Researcher: The target is the FAD-binding FR-type domain of sulfhydrogenase 1 subunit gamma from Pyrococcus furiosus.

Target sequence: YALHRVKVLKVYSLTETEKLFLFRFEDPELAEKWTFKPGQFVQLTIPGVGEVPISICSSPMRKGFFELCIRKAGRVTTVVHRLKPGDTVLVRGPYGNGFPV

Starting nanobody, numbered sequentially along the chain: QVQLQESGGGLVQAGGSLRLSCAASGSVSSDDFMGWYRQAPGKQREFVAISEEYFIKYAGSVKGRFTISRDNAKNTVYLQMNSLEPEDTAVYYCNVLGIDGDYWGQGTQVTVSA

Folding the sequences together gives this model.
Amino acid sequence: YALHRVKVLKVYSLTETEKLFLFRFEDPELAEKWTFKPGQFVQLTIPGVGEVPISICSSPMRKGFFELCIRKAGRVTTVVHRLKPGDTVLVRGPYGNGFPV
Amino acid sequence: QVQLQESGGGLVQAGGSLRLSCAASGSVSSDDFMGWYRQAPGKQREFVAISEEYFIKYAGSVKGRFTISRDNAKNTVYLQMNSLEPEDTAVYYCNVLGIDGDYWGQGTQVTVSA
């Protein structure tokens, strides 16, 4: 259940309401051990603002990194869309069952 | 190092179809995002489509008309473009979104005549 520090490395605008974010874990030991299954989600936490569940859209084979496609749909995701490379946020997870096989 | 080569562009009448290909050389994983962007004269480059093994997204203006697909054995991404409109006229660029950097092709011209 621990909150983990992640840094925004890259932000890509896809549509007018959707951005693709690349995150890196700041703790290198955690980066080596943290994993997920395709279709799982994280809780992306912005201190003082809130948190939002977002599906992981990247492959688990890229250890220490994950990507989120985040649609601007409410207060928390509007704040998330203002994040820039170098910003640190918090993440919990992964959660969920993943994609059905 | 990744090199990208687009092909399949050309001149087509409105309502027609084209299929773009983008072959990647070098180290491209099936885990990397590959996609298509386009740039019309005097406009900024805009998103068209992106693909990863478990994730596909389209720009609203092309959804339902364009289909992105991938052949990981050939390190190749495709863009099937149906029901083309004059507003689709642009240079189409393939890209790979990598952890260490982004890679872009030289582009292929698509021209849709009325």

Modeller: All structures and effects on binding here are a prediction model's plausible guesses, not measurements.

Researcher: The first trial combines F33Y in CDR1 with Y58N in CDR2. What happens?

Modeller: It ranks far worse than the starting design, which remains the template. The binder's F33 lies against target L20, C57, S58 and E67, while its Y58 only grazes target T15. Tyrosine's extra hydroxyl might crowd that patch, but the variant has no reliable pose to show which mutation matters.

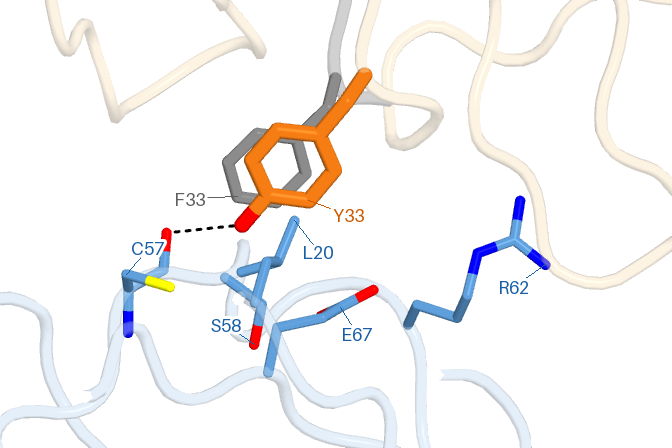
F33Y near target L20, C57, S58 and E67, with the old side chain gray, the new one orange and target residues blue. Dashes in these pictures mark polar contacts in a single prediction; a bond that most other predictions lack is treated as absent in the text.

Researcher: What about F33M with L97V and I99A in CDR3?

Modeller: A large predicted loss, with no dependable placement. Besides replacing the F33 ring, this shortens the binder's L97, which rests on target Y12, and I99, which meets target R62 and F65. Trimming three hydrophobic contacts together may remove too much.

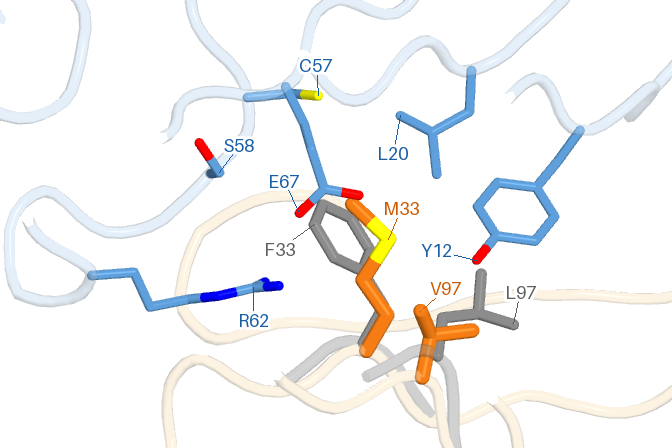
F33M and L97V laid onto the template's pose, near target Y12, L20 and E67.

Researcher: And F33K together with E52V in CDR2?

Modeller: That ranks about level, so the template stays. Lysine still touches target L20 and forms a salt bridge with target E67, but leaves C57 and S58. Valine gives up E52's contact with target S58 and its hydrogen bond to the S59 backbone. The new charge pair may offset those losses.

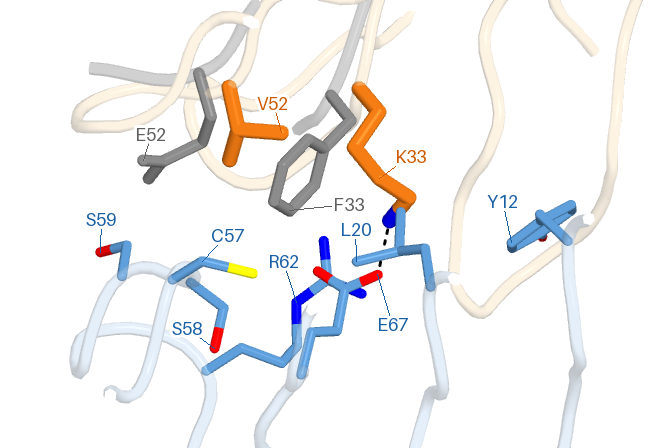
F33K and E52V near target L20, S58, S59 and E67.

Researcher: How does F33N fare with K57I?

Modeller: It ranks worse, and its pose is uncertain. Asparagine is much smaller than the F33 ring, and isoleucine cannot reproduce the salt bridge from the binder's K57 in CDR2 to target E18. Either could contribute.

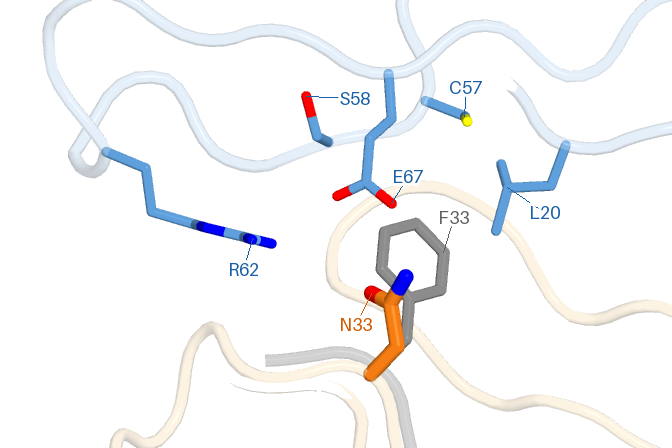
F33N laid onto the template's pose, near target L20, C57, S58 and E67.

Researcher: Take D31S in CDR1 and D100E in CDR3.

Modeller: This is a predicted gain, and the pair becomes the template. Serine keeps contact with target R62 but loses aspartate's hydrogen bond to target S59. Binder position 100 merely brushes target K10 with either acid. The contacts don't explain the improvement.

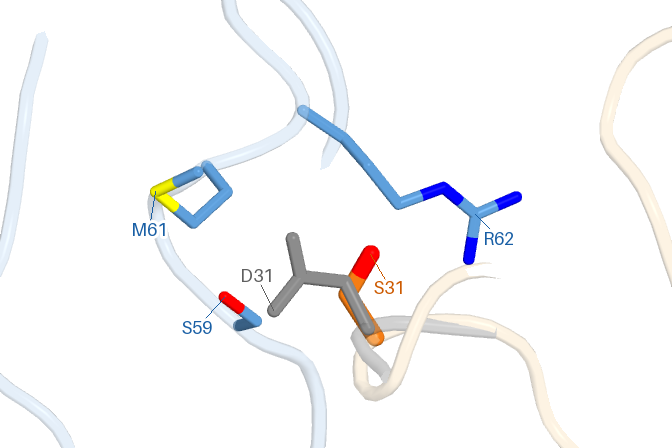
D31S beside target S59, M61 and R62.

Researcher: What does F33N do alongside L97R?

Modeller: The variant ranks far worse and finds no trustworthy pose. The F33 ring is gone, and a long, charged arginine replaces the leucine lying on target Y12. Their effects can't be separated.

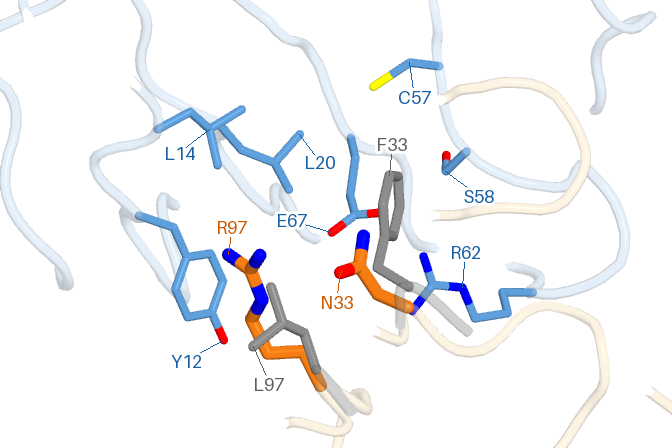
F33N and L97R near target Y12, L20 and E67.

Researcher: Suppose L97R comes with Y58R and D102E.

Modeller: The predicted loss is large, with no credible placement. The binder's D102 in CDR3 forms a salt bridge with target K10 and both touches and hydrogen-bonds to target Y12. Glutamate preserves the charge, but its extra carbon could upset that geometry. The arginines, one replacing the marginal Y58, may also matter.

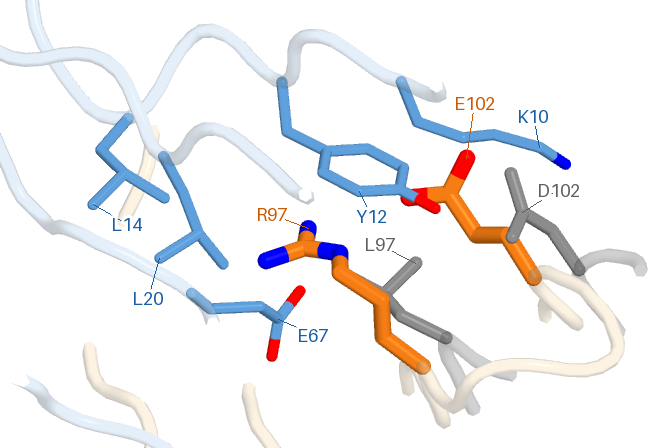
L97R and D102E near target K10, Y12 and L14.

Researcher: And two CDR1 mutations, S31R and F33N?

Modeller: They rank far worse, leaving the pose unresolved. The binder's S31 touches target R62, so arginine there could bring like charges together, just as F33's broad contact is removed. That remains an inference.

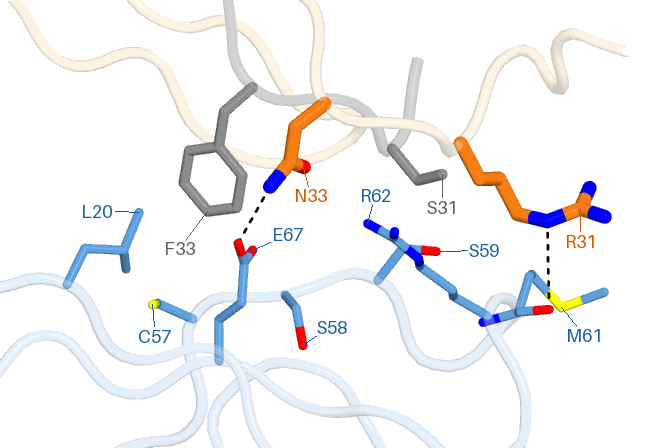
S31R and F33N near target S58, S59, R62 and E67.

Researcher: How about L97H, G98R and G101T, all in CDR3?

Modeller: The trio ranks better and is carried forward. Histidine lies against target Y12 as leucine did. Binder position 98 keeps its backbone hydrogen bond to target K10, which 101 still only skims. The added contact is between the unchanged binder I99 and target L22. Replacing two flexible glycines may steady the loop, though no single mutation can be credited.

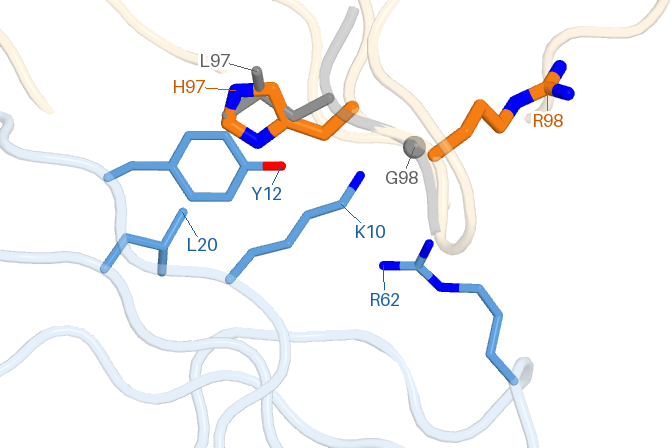
L97H and G98R near target K10 and Y12.

Researcher: What comes of S31G with Y58F?

Modeller: Essentially no predicted change, and neither is kept. In this template the binder's S31 only grazes target S59, M61 and R62, and glycine is similarly remote. Binder position 58 hardly reaches target T15 with or without its hydroxyl, so there seems little to lose.

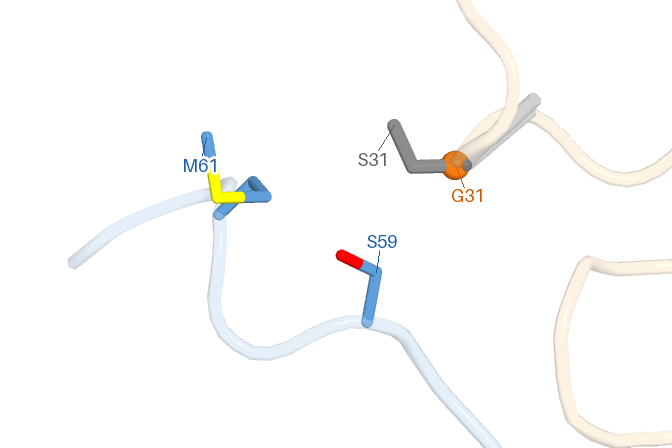
S31G beside target S59 and M61.

Researcher: And E52A plus H97V?

Modeller: A predicted loss. The binder's E52 touches target S58 and S59 and hydrogen-bonds to the latter's backbone, whereas alanine holds no lasting contact. Valine still meets target Y12, but binder I99 slips off target L22. Reduced packing in either loop could be responsible.

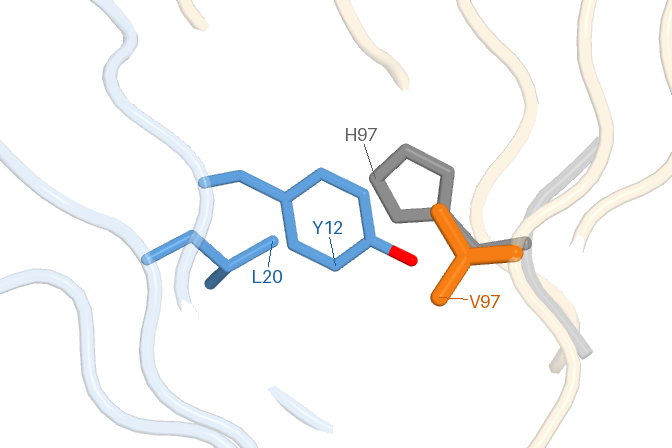
H97V near target Y12 and L20.

Researcher: What if E52S is paired with T101Y?

Modeller: The ranking hardly moves, and the template stands. Serine also drops the glutamate's contacts, merely brushing target C57, while tyrosine stays marginal to target K10. This suggests E52's hydrogen bond is dispensable, and that the previous trial's loss may owe more to H97V.

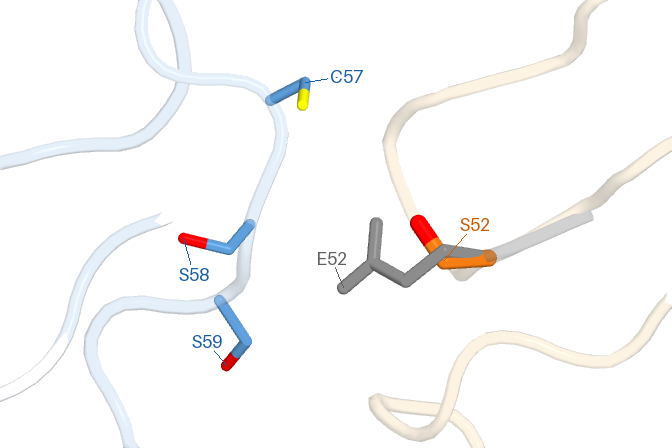
E52S near target C57, S58 and S59.

Researcher: Consider S31G, I99R and D102E together.

Modeller: That ranks far worse, with no convincing pose. The binder's I99 lies against target L22, R62 and F65, a largely hydrophobic spot whose one charge would repel arginine. D102E also alters the link to target K10 and Y12. Since S31G was tolerated earlier, the CDR3 mutations are likelier causes.

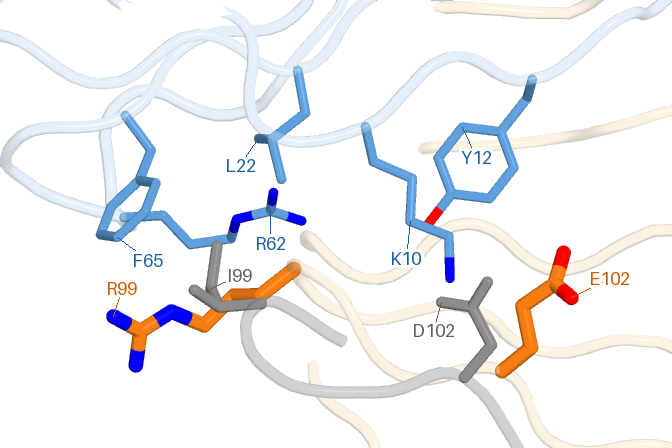
I99R and D102E near target K10, Y12, L22, R62 and F65.

Researcher: What about S31D, restoring the original aspartate, with E52L?

Modeller: The predictions show a gain, making this the new template. Where serine was barely in reach, aspartate sits against target S59, M61 and R62, with a hydrogen bond to S59 and a backbone one to R62. Leucine keeps contact with target S58 but loses S59. Removing the acid at binder position 52 may make one at 31 more welcome, though neither mutation is tested alone.

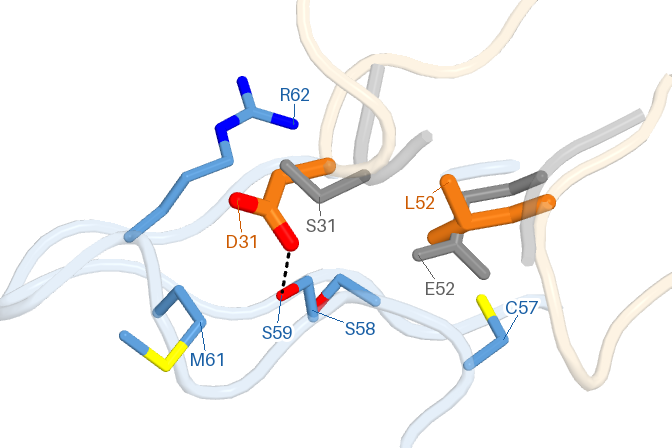
S31D and E52L near target S58, S59, M61 and R62.

Researcher: How do F33H and D102I fare?

Modeller: They bring a large predicted loss. Histidine hydrogen-bonds to target E67 but leaves L20, C57 and S58. Isoleucine still touches target Y12, yet forms neither aspartate's hydrogen bond there nor its salt bridge to target K10. The binder's R98 also loses its backbone bond to K10. New CDR2 contacts along target C57 to S59 apparently don't compensate.

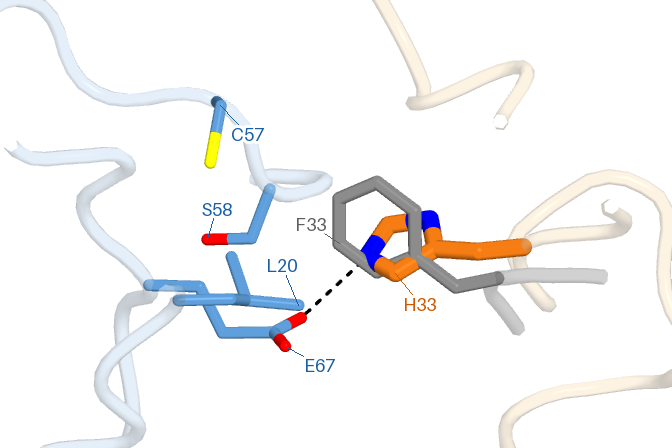
F33H near target L20, C57, S58 and E67.

Researcher: And F33N with F55S in CDR2?

Modeller: It ranks about even and isn't adopted. Asparagine trades the ring's packing for a hydrogen bond to target E67, serine abandons F55's contacts with target C57 and C69, and binder D31 loses target M61 and R62. However, binder L52 moves from target S58 onto L20, and binder E53 reaches target S58 and S59. That rearrangement may compensate, so F33N is tolerable in some settings.

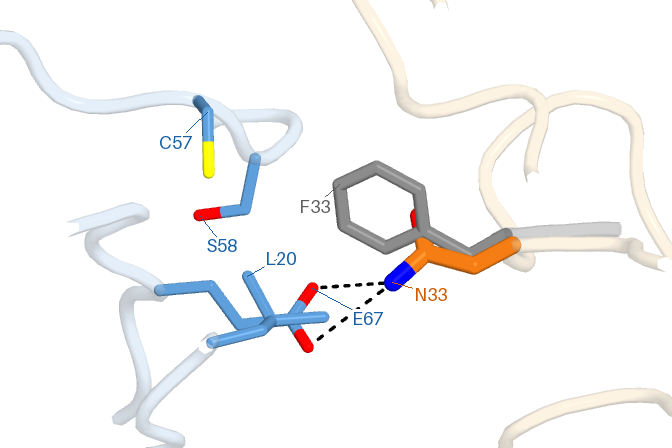
F33N near target L20, C57, S58 and E67.

Researcher: Take D31W, Y54I and R98P, one in each CDR.

Modeller: This variant ranks far worse. Tryptophan still covers target S59, M61 and R62 but lacks aspartate's hydrogen bonds. Isoleucine keeps Y54's contact with target F99 while losing P38. Proline retains the backbone bond to target K10, though binder I99 leaves target L22. All three loops give something up, so the cost may be shared.

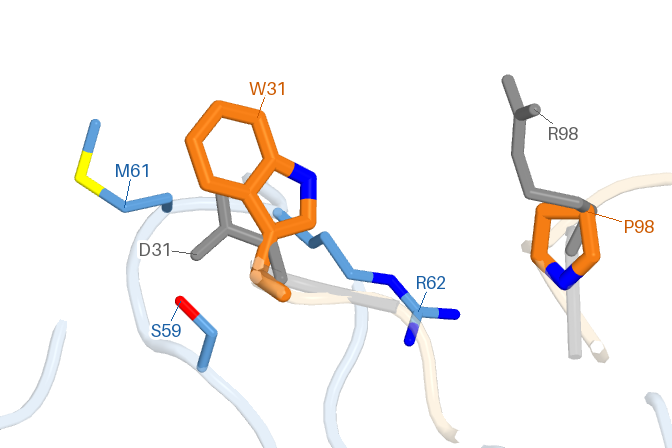
D31W and R98P, with target S59, M61 and R62.

Researcher: What happens with L52F and K57R?

Modeller: The pair ranks worse. Phenylalanine spreads from target S58 onto C57 and S59, and arginine keeps the salt bridge to target E18 but not lysine's packing there. Meanwhile, binder D31 stops resting on target R62, and binder Y54 leaves target P38. The bulkier side chains may displace their neighbours.

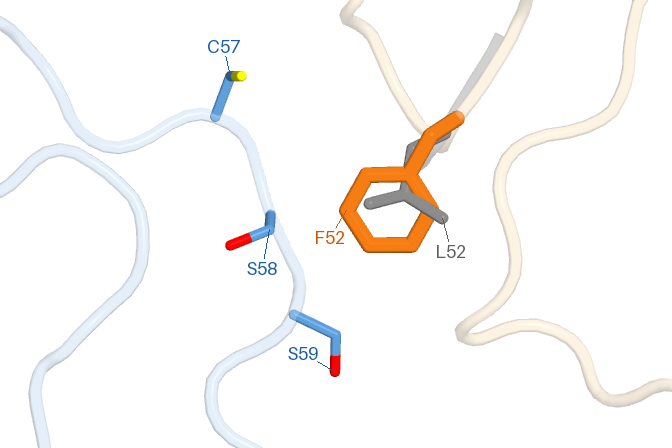
L52F against target C57, S58 and S59.

Researcher: And F33P with Y54F?

Modeller: A predicted loss. Proline only skims target R62 and E67. Phenylalanine at binder position 54 keeps target P38 and F99 and adds C57, S58 and P60, while binder L52 shifts to target L20 and E53 forms a backbone hydrogen bond with target C57. These additions may not repay the lost ring or proline's constraint on the backbone.

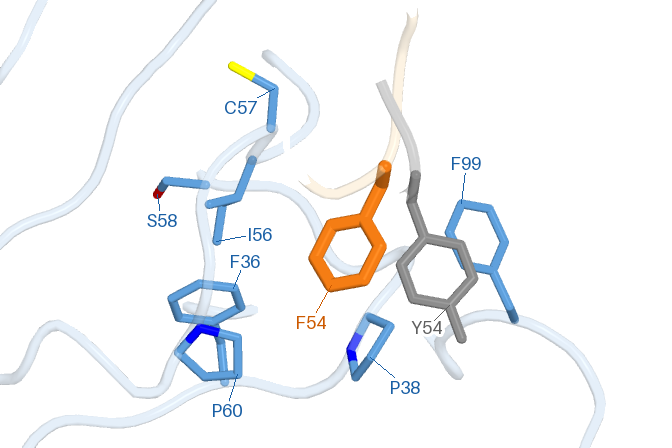
Y54F near target P38, C57, S58, P60 and F99.

Researcher: Which design is best overall?

Modeller: The template from the S31D and E52L trial. It ranks far better than the start and has a confidently predicted interface. It carries E52L, L97H, G98R, D100E and G101T, with position 31 back at aspartate.

Final sequence: QVQLQESGGGLVQAGGSLRLSCAASGSVSSDDFMGWYRQAPGKQREFVAISLEYFIKYAGSVKGRFTISRDNAKNTVYLQMNSLEPEDTAVYYCNVHRIETDYWGQGTQVTVSA

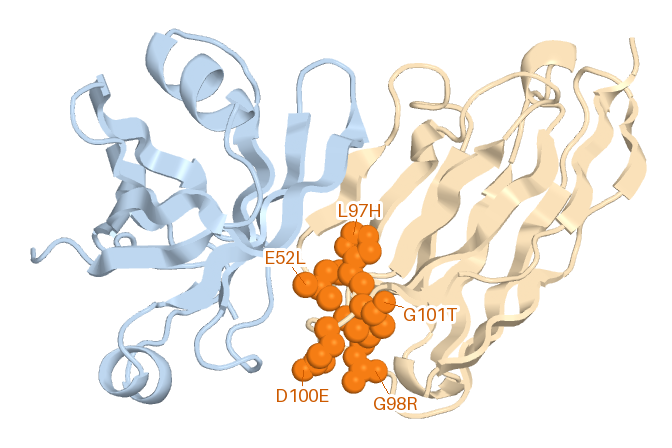
The final complex, with the target pale blue, the binder pale orange and side chains that differ from the start as orange spheres.

Researcher: So what does this target want from a binder?

Modeller: The predictions favor hydrophobic packing flanked by matched charges, although every trial combined mutations, so individual preferences are inferred.

In CDR3, they favor a short acid at 102 for target K10 and Y12, histidine or leucine at 97 against Y12, and isoleucine at 99 against target L22, R62 and F65. The loop's backbone supplies further hydrogen bonds to K10.

In CDR1, phenylalanine at 33 covers target L20, C57, S58 and E67. Lysine or asparagine can hold level by pairing with E67, but did so only with a nonpolar residue at 52. Aspartate at 31, accompanied by leucine at 52, suits the target's S59 to R62 loop.

In CDR2, the best design has Y54 on target P38 and F99, F55 on target C57 and C69, and K57 paired with target E18, though F55 appears replaceable. Framework F47 rests on target L14 and T15. Binder positions 58, 100 and 101 hardly touch the target.

The predictions argue against replacing D102, putting arginine at 97 or 99, or placing bulky residues at 31 or 52. Extra contacts in one place did not reliably make up for loosening these anchors.